Target, a probable chorismate pyruvate-lyase from Rheinheimera: MIDVDMAPIWQANWSEHKPEGITPIWLDWLLEAGSLTARLQRTGRAFSLHLVRQQDIELPAFLQQRWQTRHGLLREVVLLLDQQPCIYAQSFLPDHTVLALQPLAMLGAVPLGHYIFTQPELSRSTIEIAEFAEGLQLPGLGVLPQLWGRRSYFTLSQHELLVQELYLPALTEFI

Starting design, a 65-residue minibinder: MKISEEQRRIVKLLLSIAKAGPTYGFAVRVLKAMGNDEAFYEAIVEAFRENGFDPEKFKRLVAES

Backbone model:
């Protein structure tokens, strides 16, 4: 019997380079330079968001090193088209970003992209892509096949956050 | 008991975080970072009480920090 625990942090070999074996259409979606939420909405399908959790956490070691702070806020959401889960997203906000950019912590069921992509001082790091072997488990989604994920750091007014997104199998029906 | 406009905005933030998941640790860290202002402390306690959260747990964590 395997004891299945949900990992709060996805371990992956993140890279700025194009992965091998990826189709052009998947790559185009992973490298979306604008709001992924807006792109999902442009499909014309019924868009919805499920807030999985938002909680105070001790940040993973690489973020503690990057931000020189121990704690932050974790926000996890699922973005759905026609009630099918398409994106599982994690946002990490260090304490100083939560305090400086308070609307980000008060979003509830409002998509992050609706707020951040309207901000004139937004900048974004190079998008990194990772391949996740089959067997990853996510809340309410069971055991998943091989997935693609992306991450990038967003900066607003000199305050940074990390967004990591897993592209779920149902998205293939809408690409 | 008078608190600044910024402190009032932060109280709303703390309530929003608590509604999404009970995390009093962030509230303790924020209070400490803002100088352990007594009026601000009391405003947080009152806000948690008025909104059905656990102000006694928050107080306990403050005392332990």
């Amino acid at each position: 019997m395997i004891d299945v625990d949900m990992a709060p942090i996805w371990q992956a070999n993140w890279s700025e380079h194009k992965p091998e074996g990826i189709t052009p259409i998947w790559l185009d979606w992973l490298l979306e330079a604008g709001s992924l939420t807006a792109r999902l909405q442009r499909t014309g399908r019924a868009f919805s968001l499920h807030l999985v959790r938002q909680q105070d956490i001790e940040l993973p070691a690489f973020l503690q090193q990057r931000w020189q702070t121990r704690h932050g806020l974790l926000r996890e959401v699922v973005l759905l088209l026609d009630q099918q889960p398409c994106i599982y997203a994690q946002s990490f906000l260090p304490d100083h970003t939560v305090l400086a950019l308070q609307p980000l912590a008060m979003l509830g069921a409002v998509p992050l992209g609706h707020y951040i992509f309207t901000q004139p001082e937004l900048s974004r790091s190079t998008i990194e892509i990772a391949e996740f072997a089959e067997g990853l488990q996510l809340p309410g989604l069971g055991v998943l096949p091989q997935l693609w994920g992306r991450r990038s750091y967003f900066t607003l007014s000199q305050h940074e956050l990390l967004v990591q997104e897993l592209y779920l199998p149902a998205l293939t029906e809408f690409i | 008991m008078k608190i600044s406009e910024e402190q009032r905005r932060i109280v709303k933030l703390l309530l929003s975080i608590a509604k999404a998941g009970p995390t009093y640790g962030f509230a303790v860290r924020v209070l400490k970072a803002m100088g352990n202002d007594e009026a601000f402390y009391e405003a947080i306690v009152e806000a948690f009480r008025e909104n059905g959260f656990d102000p006694e747990k928050f107080k306990r964590l403050v005392a332990e920090s």

The site on the target combined a helical side (Asp95, Val98, Leu99, Gln102, Ala105 and Met106) with a side formed by strands (Leu51, Gln54, Gln55, Asp56 and His71). The binder faced it with its first two helices and the loop between them. All structures and binding outcomes here were computed, and none were measured. Each trial changed the best design so far, called the incumbent, and was compared with it.

## Trial 1: F26E

F26E, in the binder's second helix, was predicted to bind far worse. Phe26 had rested against the target's Asp56, Asp95, Val98 and Leu99, whereas the glutamate variant could not be placed reliably. Losing the ring probably uncovered the two hydrophobic residues while bringing a negative charge near the two aspartates.

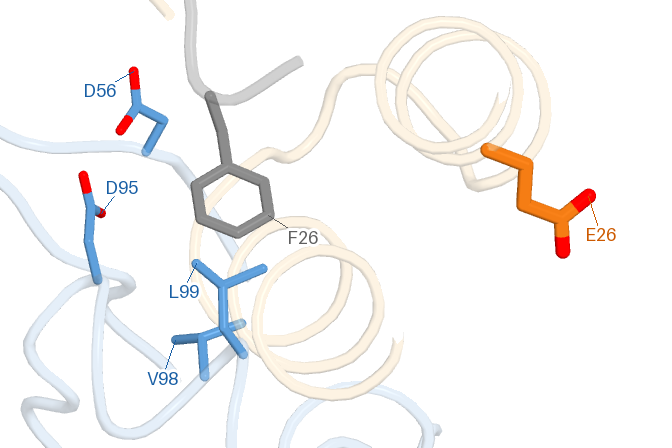
F26E laid onto the incumbent's pose, with the old side chain in gray, the new one in orange and target Asp56, Asp95, Val98 and Leu99 in blue. Throughout, dashed lines are the polar contacts of just the one model drawn; the text follows the consensus of the predictions, so the two can differ.

## Trial 2: A20G

A20G, in the first helix, left predicted binding about the same. Ala20 had lain against the target's Gln54, and glycine only grazed Arg53, Gln54 and Gln55. The methyl group apparently contributed little, and the incumbent stayed.

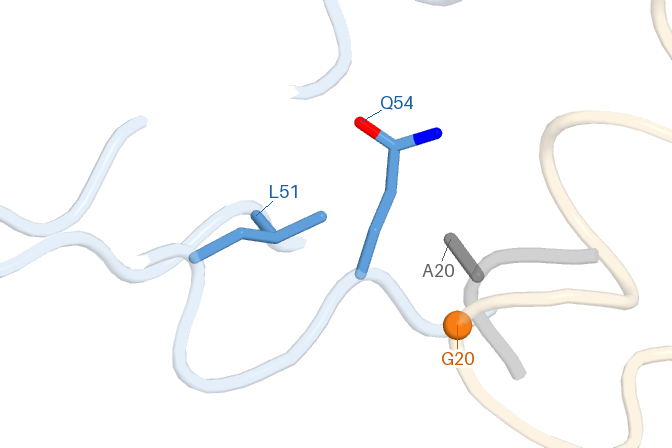
A20G beside target Leu51 and Gln54.

## Trial 3: R9A/I17K

R9A/I17K, both in the first helix, gave a much poorer predicted binder. Arg9 had only brushed the target's Gln102, while Ile17 had sat against Leu73 and Ala105. The variant had no dependable pose. A charged lysine on that nonpolar patch was the likelier cause, but neither change was tried alone.

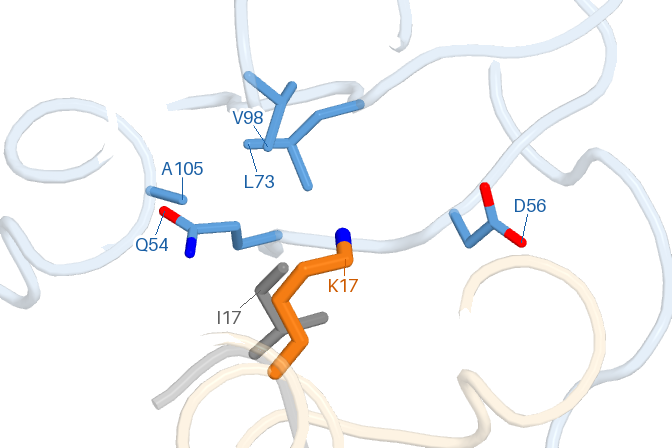
I17K among target Gln54, Asp56, Leu73, Val98 and Ala105.

## Trial 4: R29H

R29H, in the second helix, was predicted to destabilize the complex severely. Arg29 had formed salt bridges with the target's Asp56 and Asp95 and leaned on His71. With histidine, no clear binding mode emerged. Shorter and mostly uncharged, it presumably could not serve both aspartates.

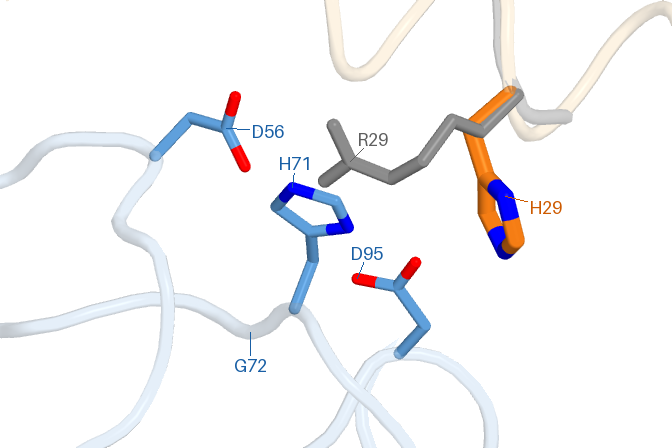
R29H superimposed on the incumbent's pose near target Asp56, His71 and Asp95.

## Trial 5: L13E

With L13E in the first helix, the modelled interaction got weaker. Leu13 had nestled among the target's Val98, Gln102, Ala105 and Met106. Glutamate kept only Gln102, to which it added a hydrogen bond. That bond evidently did not repay the loss of hydrophobic contact.

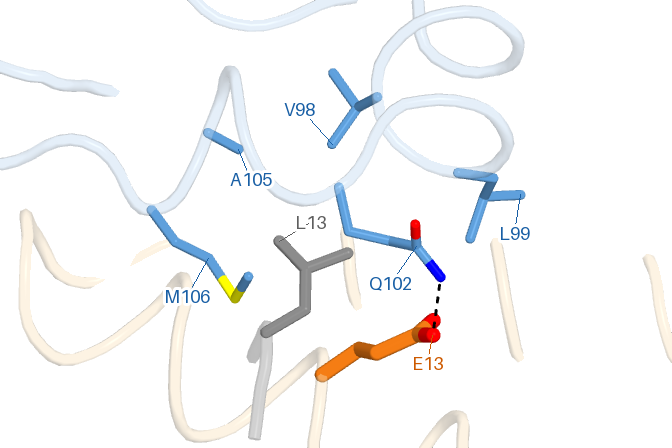
L13E with target Val98, Leu99, Gln102, Ala105 and Met106.

## Trial 6: S16A/T23N

S16A/T23N was roughly level with the incumbent by the score and did not replace it. In the first helix, Ala16 touched the target's Met106 as serine had. In the loop, Thr23 had rested on the target's Asp56, while asparagine only skimmed Ile2, Asp3 and Asp56. Neither hydroxyl seemed essential, although opposing effects could have cancelled.

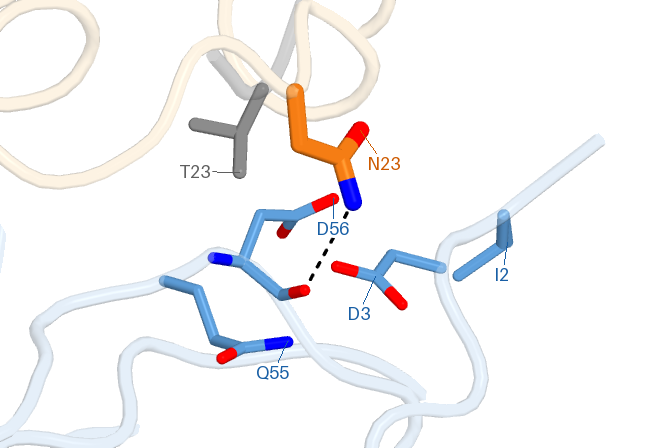
T23N near target Ile2, Asp3, Gln55 and Asp56.

## Trial 7: R29F

R29F made the design a far poorer predicted binder. The arginine's links to the target's Asp56, Asp95 and His71 gave way to an uncertain pose. Phenylalanine offered bulk but no charge or hydrogen bond donor, suggesting that filling the space was not enough.

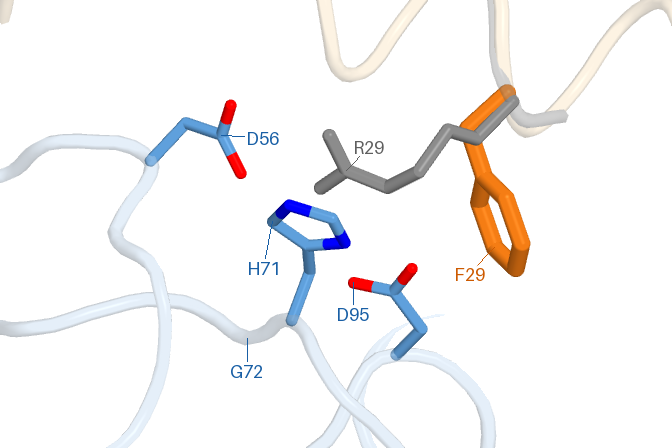
R29F overlaid on the incumbent's pose beside target Asp56, His71 and Asp95.

## Trial 8: R29L

The modelled interaction became much weaker with R29L, and the variant could not be positioned with confidence. Leucine could mimic the nonpolar stem of arginine, but it had nothing to pair with the target's Asp56 and Asp95.

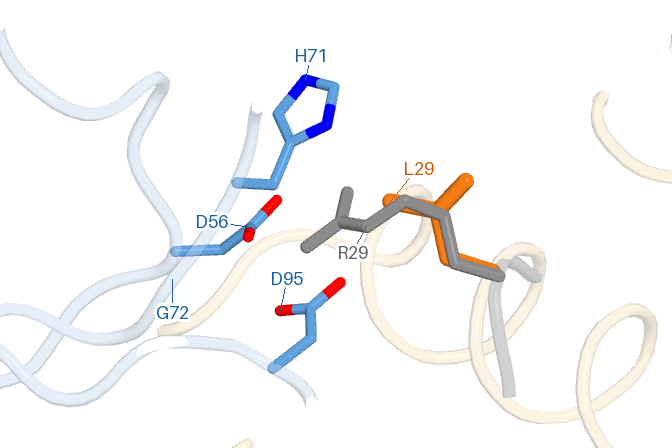
R29L set into the incumbent's pose with target Asp56, His71 and Asp95.

## Trial 9: R29S

R29S was predicted to bind much worse, and no reliable complex was obtained. Serine is polar, but was probably too short to reach the target's Asp56 and Asp95, and it lacked the charge for a salt bridge.

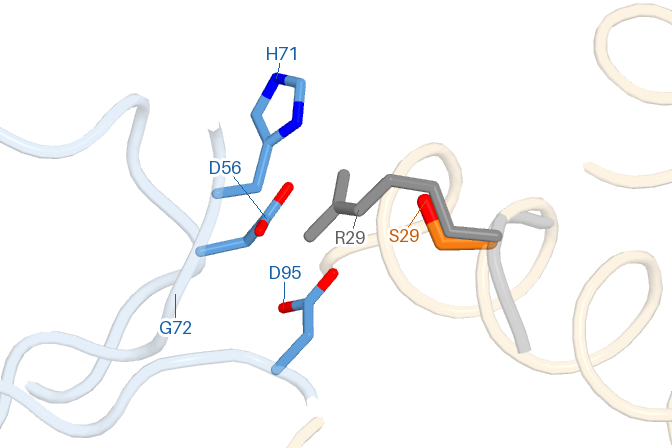
R29S laid onto the incumbent's pose near target Asp56, His71 and Asp95.

## Trial 10: A33K/M34H

A33K/M34H, in the second helix, was superior by the score and became the incumbent. Neither Ala33 nor Met34 had made lasting contact with the target. Lys33 just reached the target's Leu99, and His34 still had no steady partner. These contacts did not explain the gain, and it could not be assigned to either change.

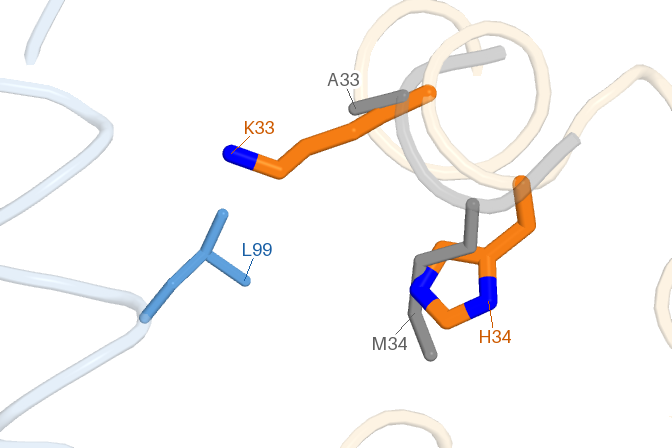
A33K/M34H with target Leu99.

## Trial 11: R29H

R29H, now on the incumbent carrying Lys33 and His34, was again predicted to bind far worse. The salt bridges to the target's Asp56 and Asp95 were given up and the pose was unresolved. The lysine one helical turn away apparently could not stand in for arginine.

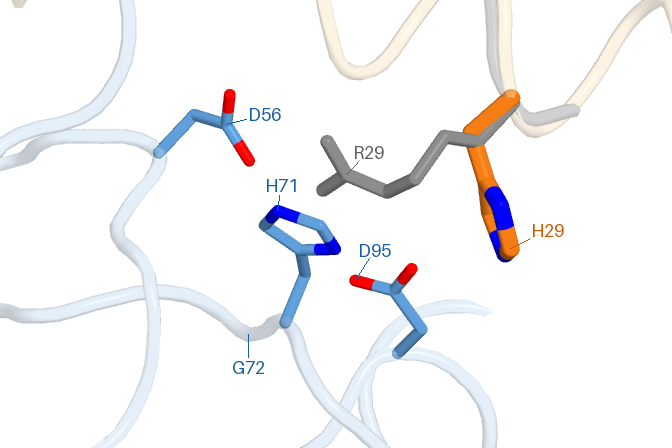
R29H superimposed on the incumbent's pose with target Asp56, His71 and Asp95.

## Trial 12: A20L

A20L was predicted to stabilize the complex and was carried forward. Alanine had contacted only the target's Gln54, while leucine also reached Met106 and Gly108, although the binder's Leu13 lost touch with the target's Val98. Together with the neutral glycine result, this suggested spare room that alanine was too small to use and a larger hydrophobic side chain could fill.

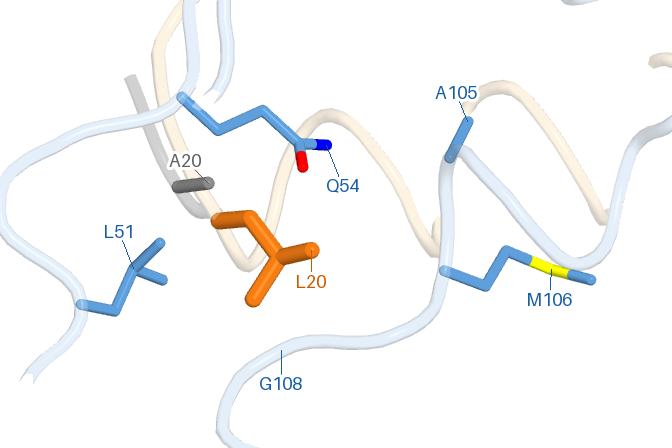
A20L among target Leu51, Gln54, Ala105, Met106 and Gly108.

## Trial 13: R29L

R29L on the Leu20 incumbent was far inferior by the score. As before, replacing the partner of the target's Asp56 and Asp95 with leucine left no trustworthy pose. The added packing at binder position 20 did not appear to make up for the missing salt bridges.

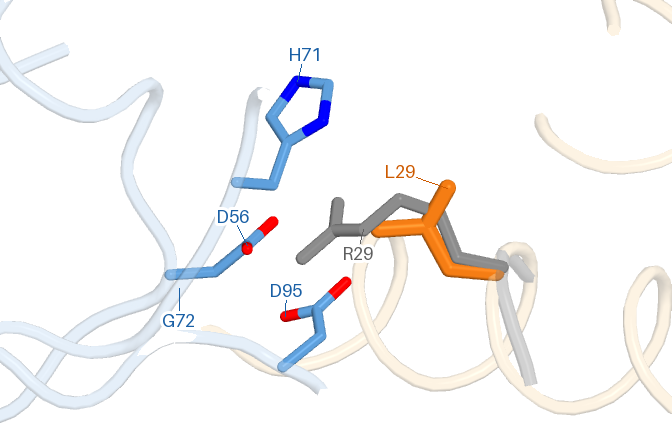
R29L overlaid on the incumbent's pose near target Asp56, His71 and Asp95.

## Trial 14: R29S

R29S on the same incumbent was predicted to destabilize the complex greatly, with the binder's placement again in doubt. Histidine, phenylalanine, leucine and serine differed widely in size and polarity, but all lacked arginine's long reach and dependable positive charge. That was the simplest explanation for their shared result.

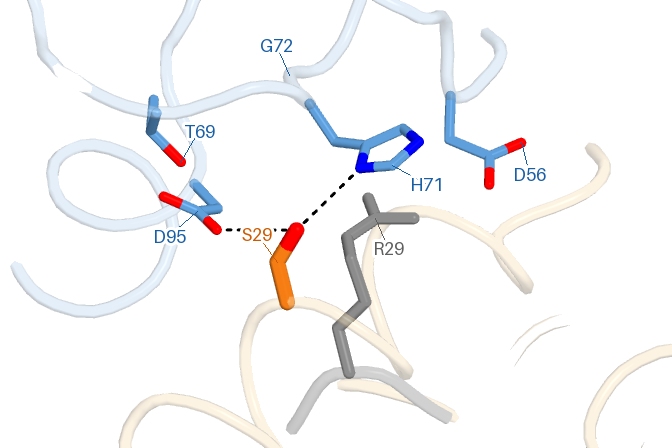
R29S with target Asp56, Thr69, His71, Gly72 and Asp95.

## Trial 15: L20Q

L20Q was a poorer predicted binder than the incumbent. Glutamine kept leucine's contacts with the target's Gln54, Met106 and Gly108 and added hydrogen bonds to the backbone of Ala105 and Gly108. However, the binder's Phe26 lost its backbone hydrogen bond to the target's Asp56. That loss, or the cost of stripping water from an amide, may have outweighed the new bonds.

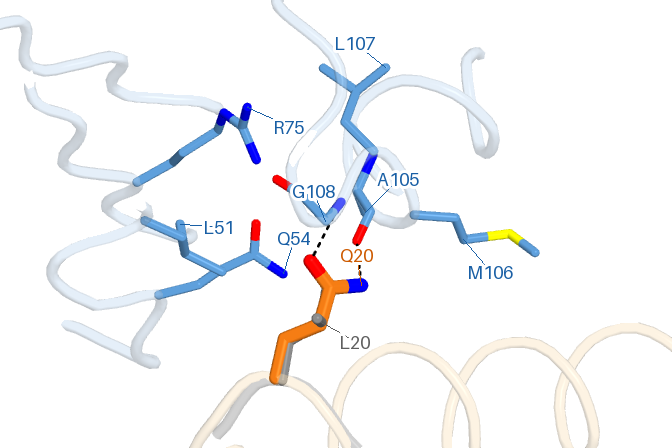
L20Q near target Leu51, Gln54, Ala105, Met106 and Gly108.

## Trial 16: G21D

With G21D in the loop, the modelled interaction got stronger, and the variant became the incumbent. Gly21 had scarcely met the target's Gln54. Aspartate lay against Gln55 and hydrogen-bonded to the backbone of Asp56, plausibly anchoring the loop to the strand, since a carboxylate suits an exposed backbone NH.

Neighboring contacts shifted too. The binder's Leu13 regained the target's Val98, Leu20 exchanged Gly108 for Leu51, and Thr23 eased away from Gln55 and Asp56.

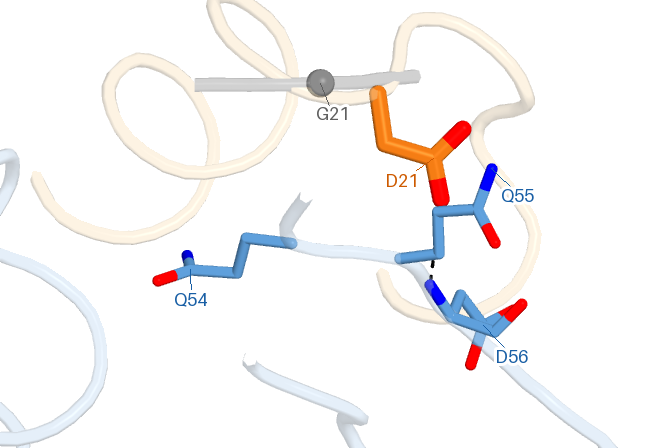
G21D beside target Gln54, Gln55 and Asp56.

## Trial 17: T23N/E46K

T23N/E46K was predicted to bind far worse. In the loop, Asn23 grazed the target's Asp56 just as threonine had. Position 46, in the third helix, had no lasting target contact as either glutamate or lysine. Elsewhere, the binder's Ser16 lost contact with the target's Met106, which seemed too little to explain so large a drop.

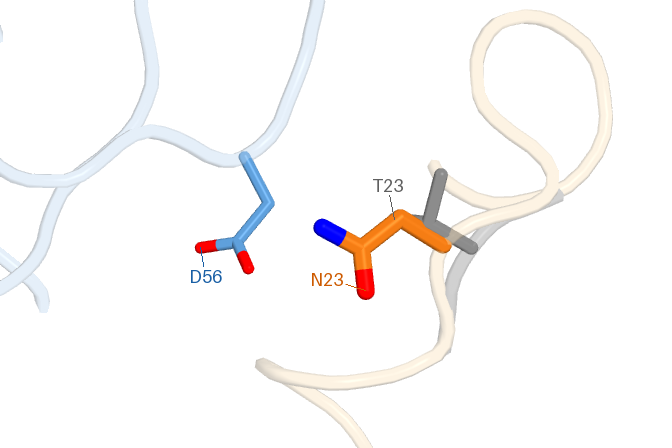
T23N next to target Asp56.

## Trial 18: E46K

E46K alone was also a far poorer predicted binder, and its pose was unreliable. It was therefore enough to cause a large loss without T23N. Glu46 had no steady partner on the target, so the contacts offered no explanation. The charge reversal may have disturbed the binder's own fold or its overall electrostatics.

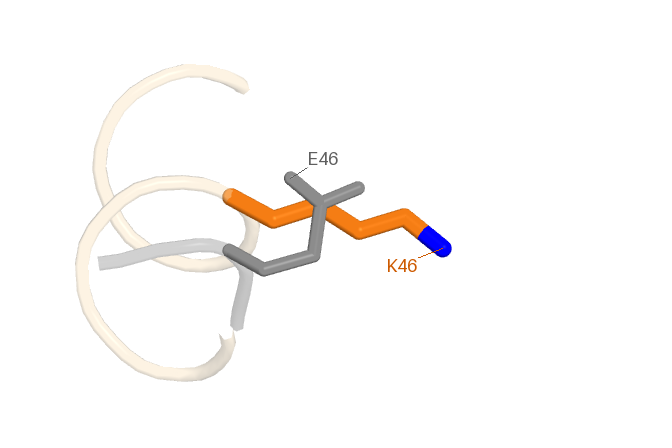
E46K laid onto the incumbent's pose, with no target residue close enough to draw.

## The final design

The best design overall came from trial 16 and carried A20L/G21D/A33K/M34H. It was predicted to bind far better than the starting design, with a confidently modelled interface.

Final sequence: MKISEEQRRIVKLLLSIAKLDPTYGFAVRVLKKHGNDEAFYEAIVEAFRENGFDPEKFKRLVAES

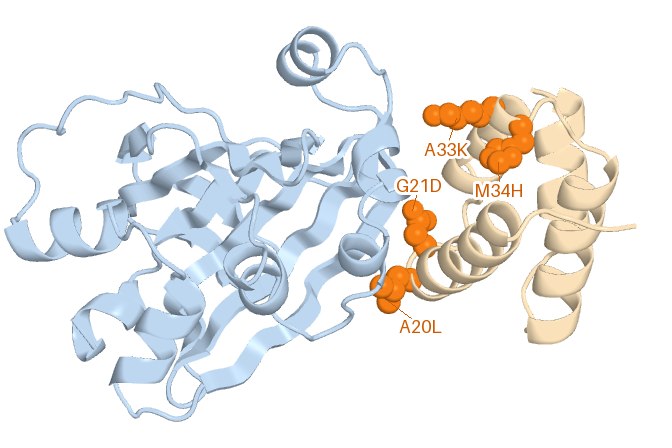
The whole final complex, with the target in pale blue, the binder in pale orange and the side chains that differ from the start as orange spheres.

## What the target wants

The predictions favored a hydrophobic face flanked by well-placed polar anchors. The best-supported requirement was arginine at binder position 29, bridging the target's Asp56 and Asp95. The hydrophobic face relied on the binder's Phe26, against the target's Val98 and Leu99, and on Leu13, against Val98, Gln102 and Met106. The binder's Ile17 covered the target's Ala105, and Ile10 and Val30, never varied, covered Leu99.

Toward the strands, the predictions favored leucine at binder position 20, against the target's Leu51 and Gln54, and aspartate at 21, bonded to the backbone of Asp56. Lys33 and His34 helped as a pair for unclear reasons, while positions 16 and 23 appeared more tolerant.

They argued against shorter, neutral residues at binder position 29, glutamate at 13 or 26, and probably lysine at 17. They also disfavored lysine at 46, despite its distance from the target. At positions 13 and 20, trading leucine for new hydrogen bonds weakened predicted binding, so hydrophobic side chains were the favored choice at both.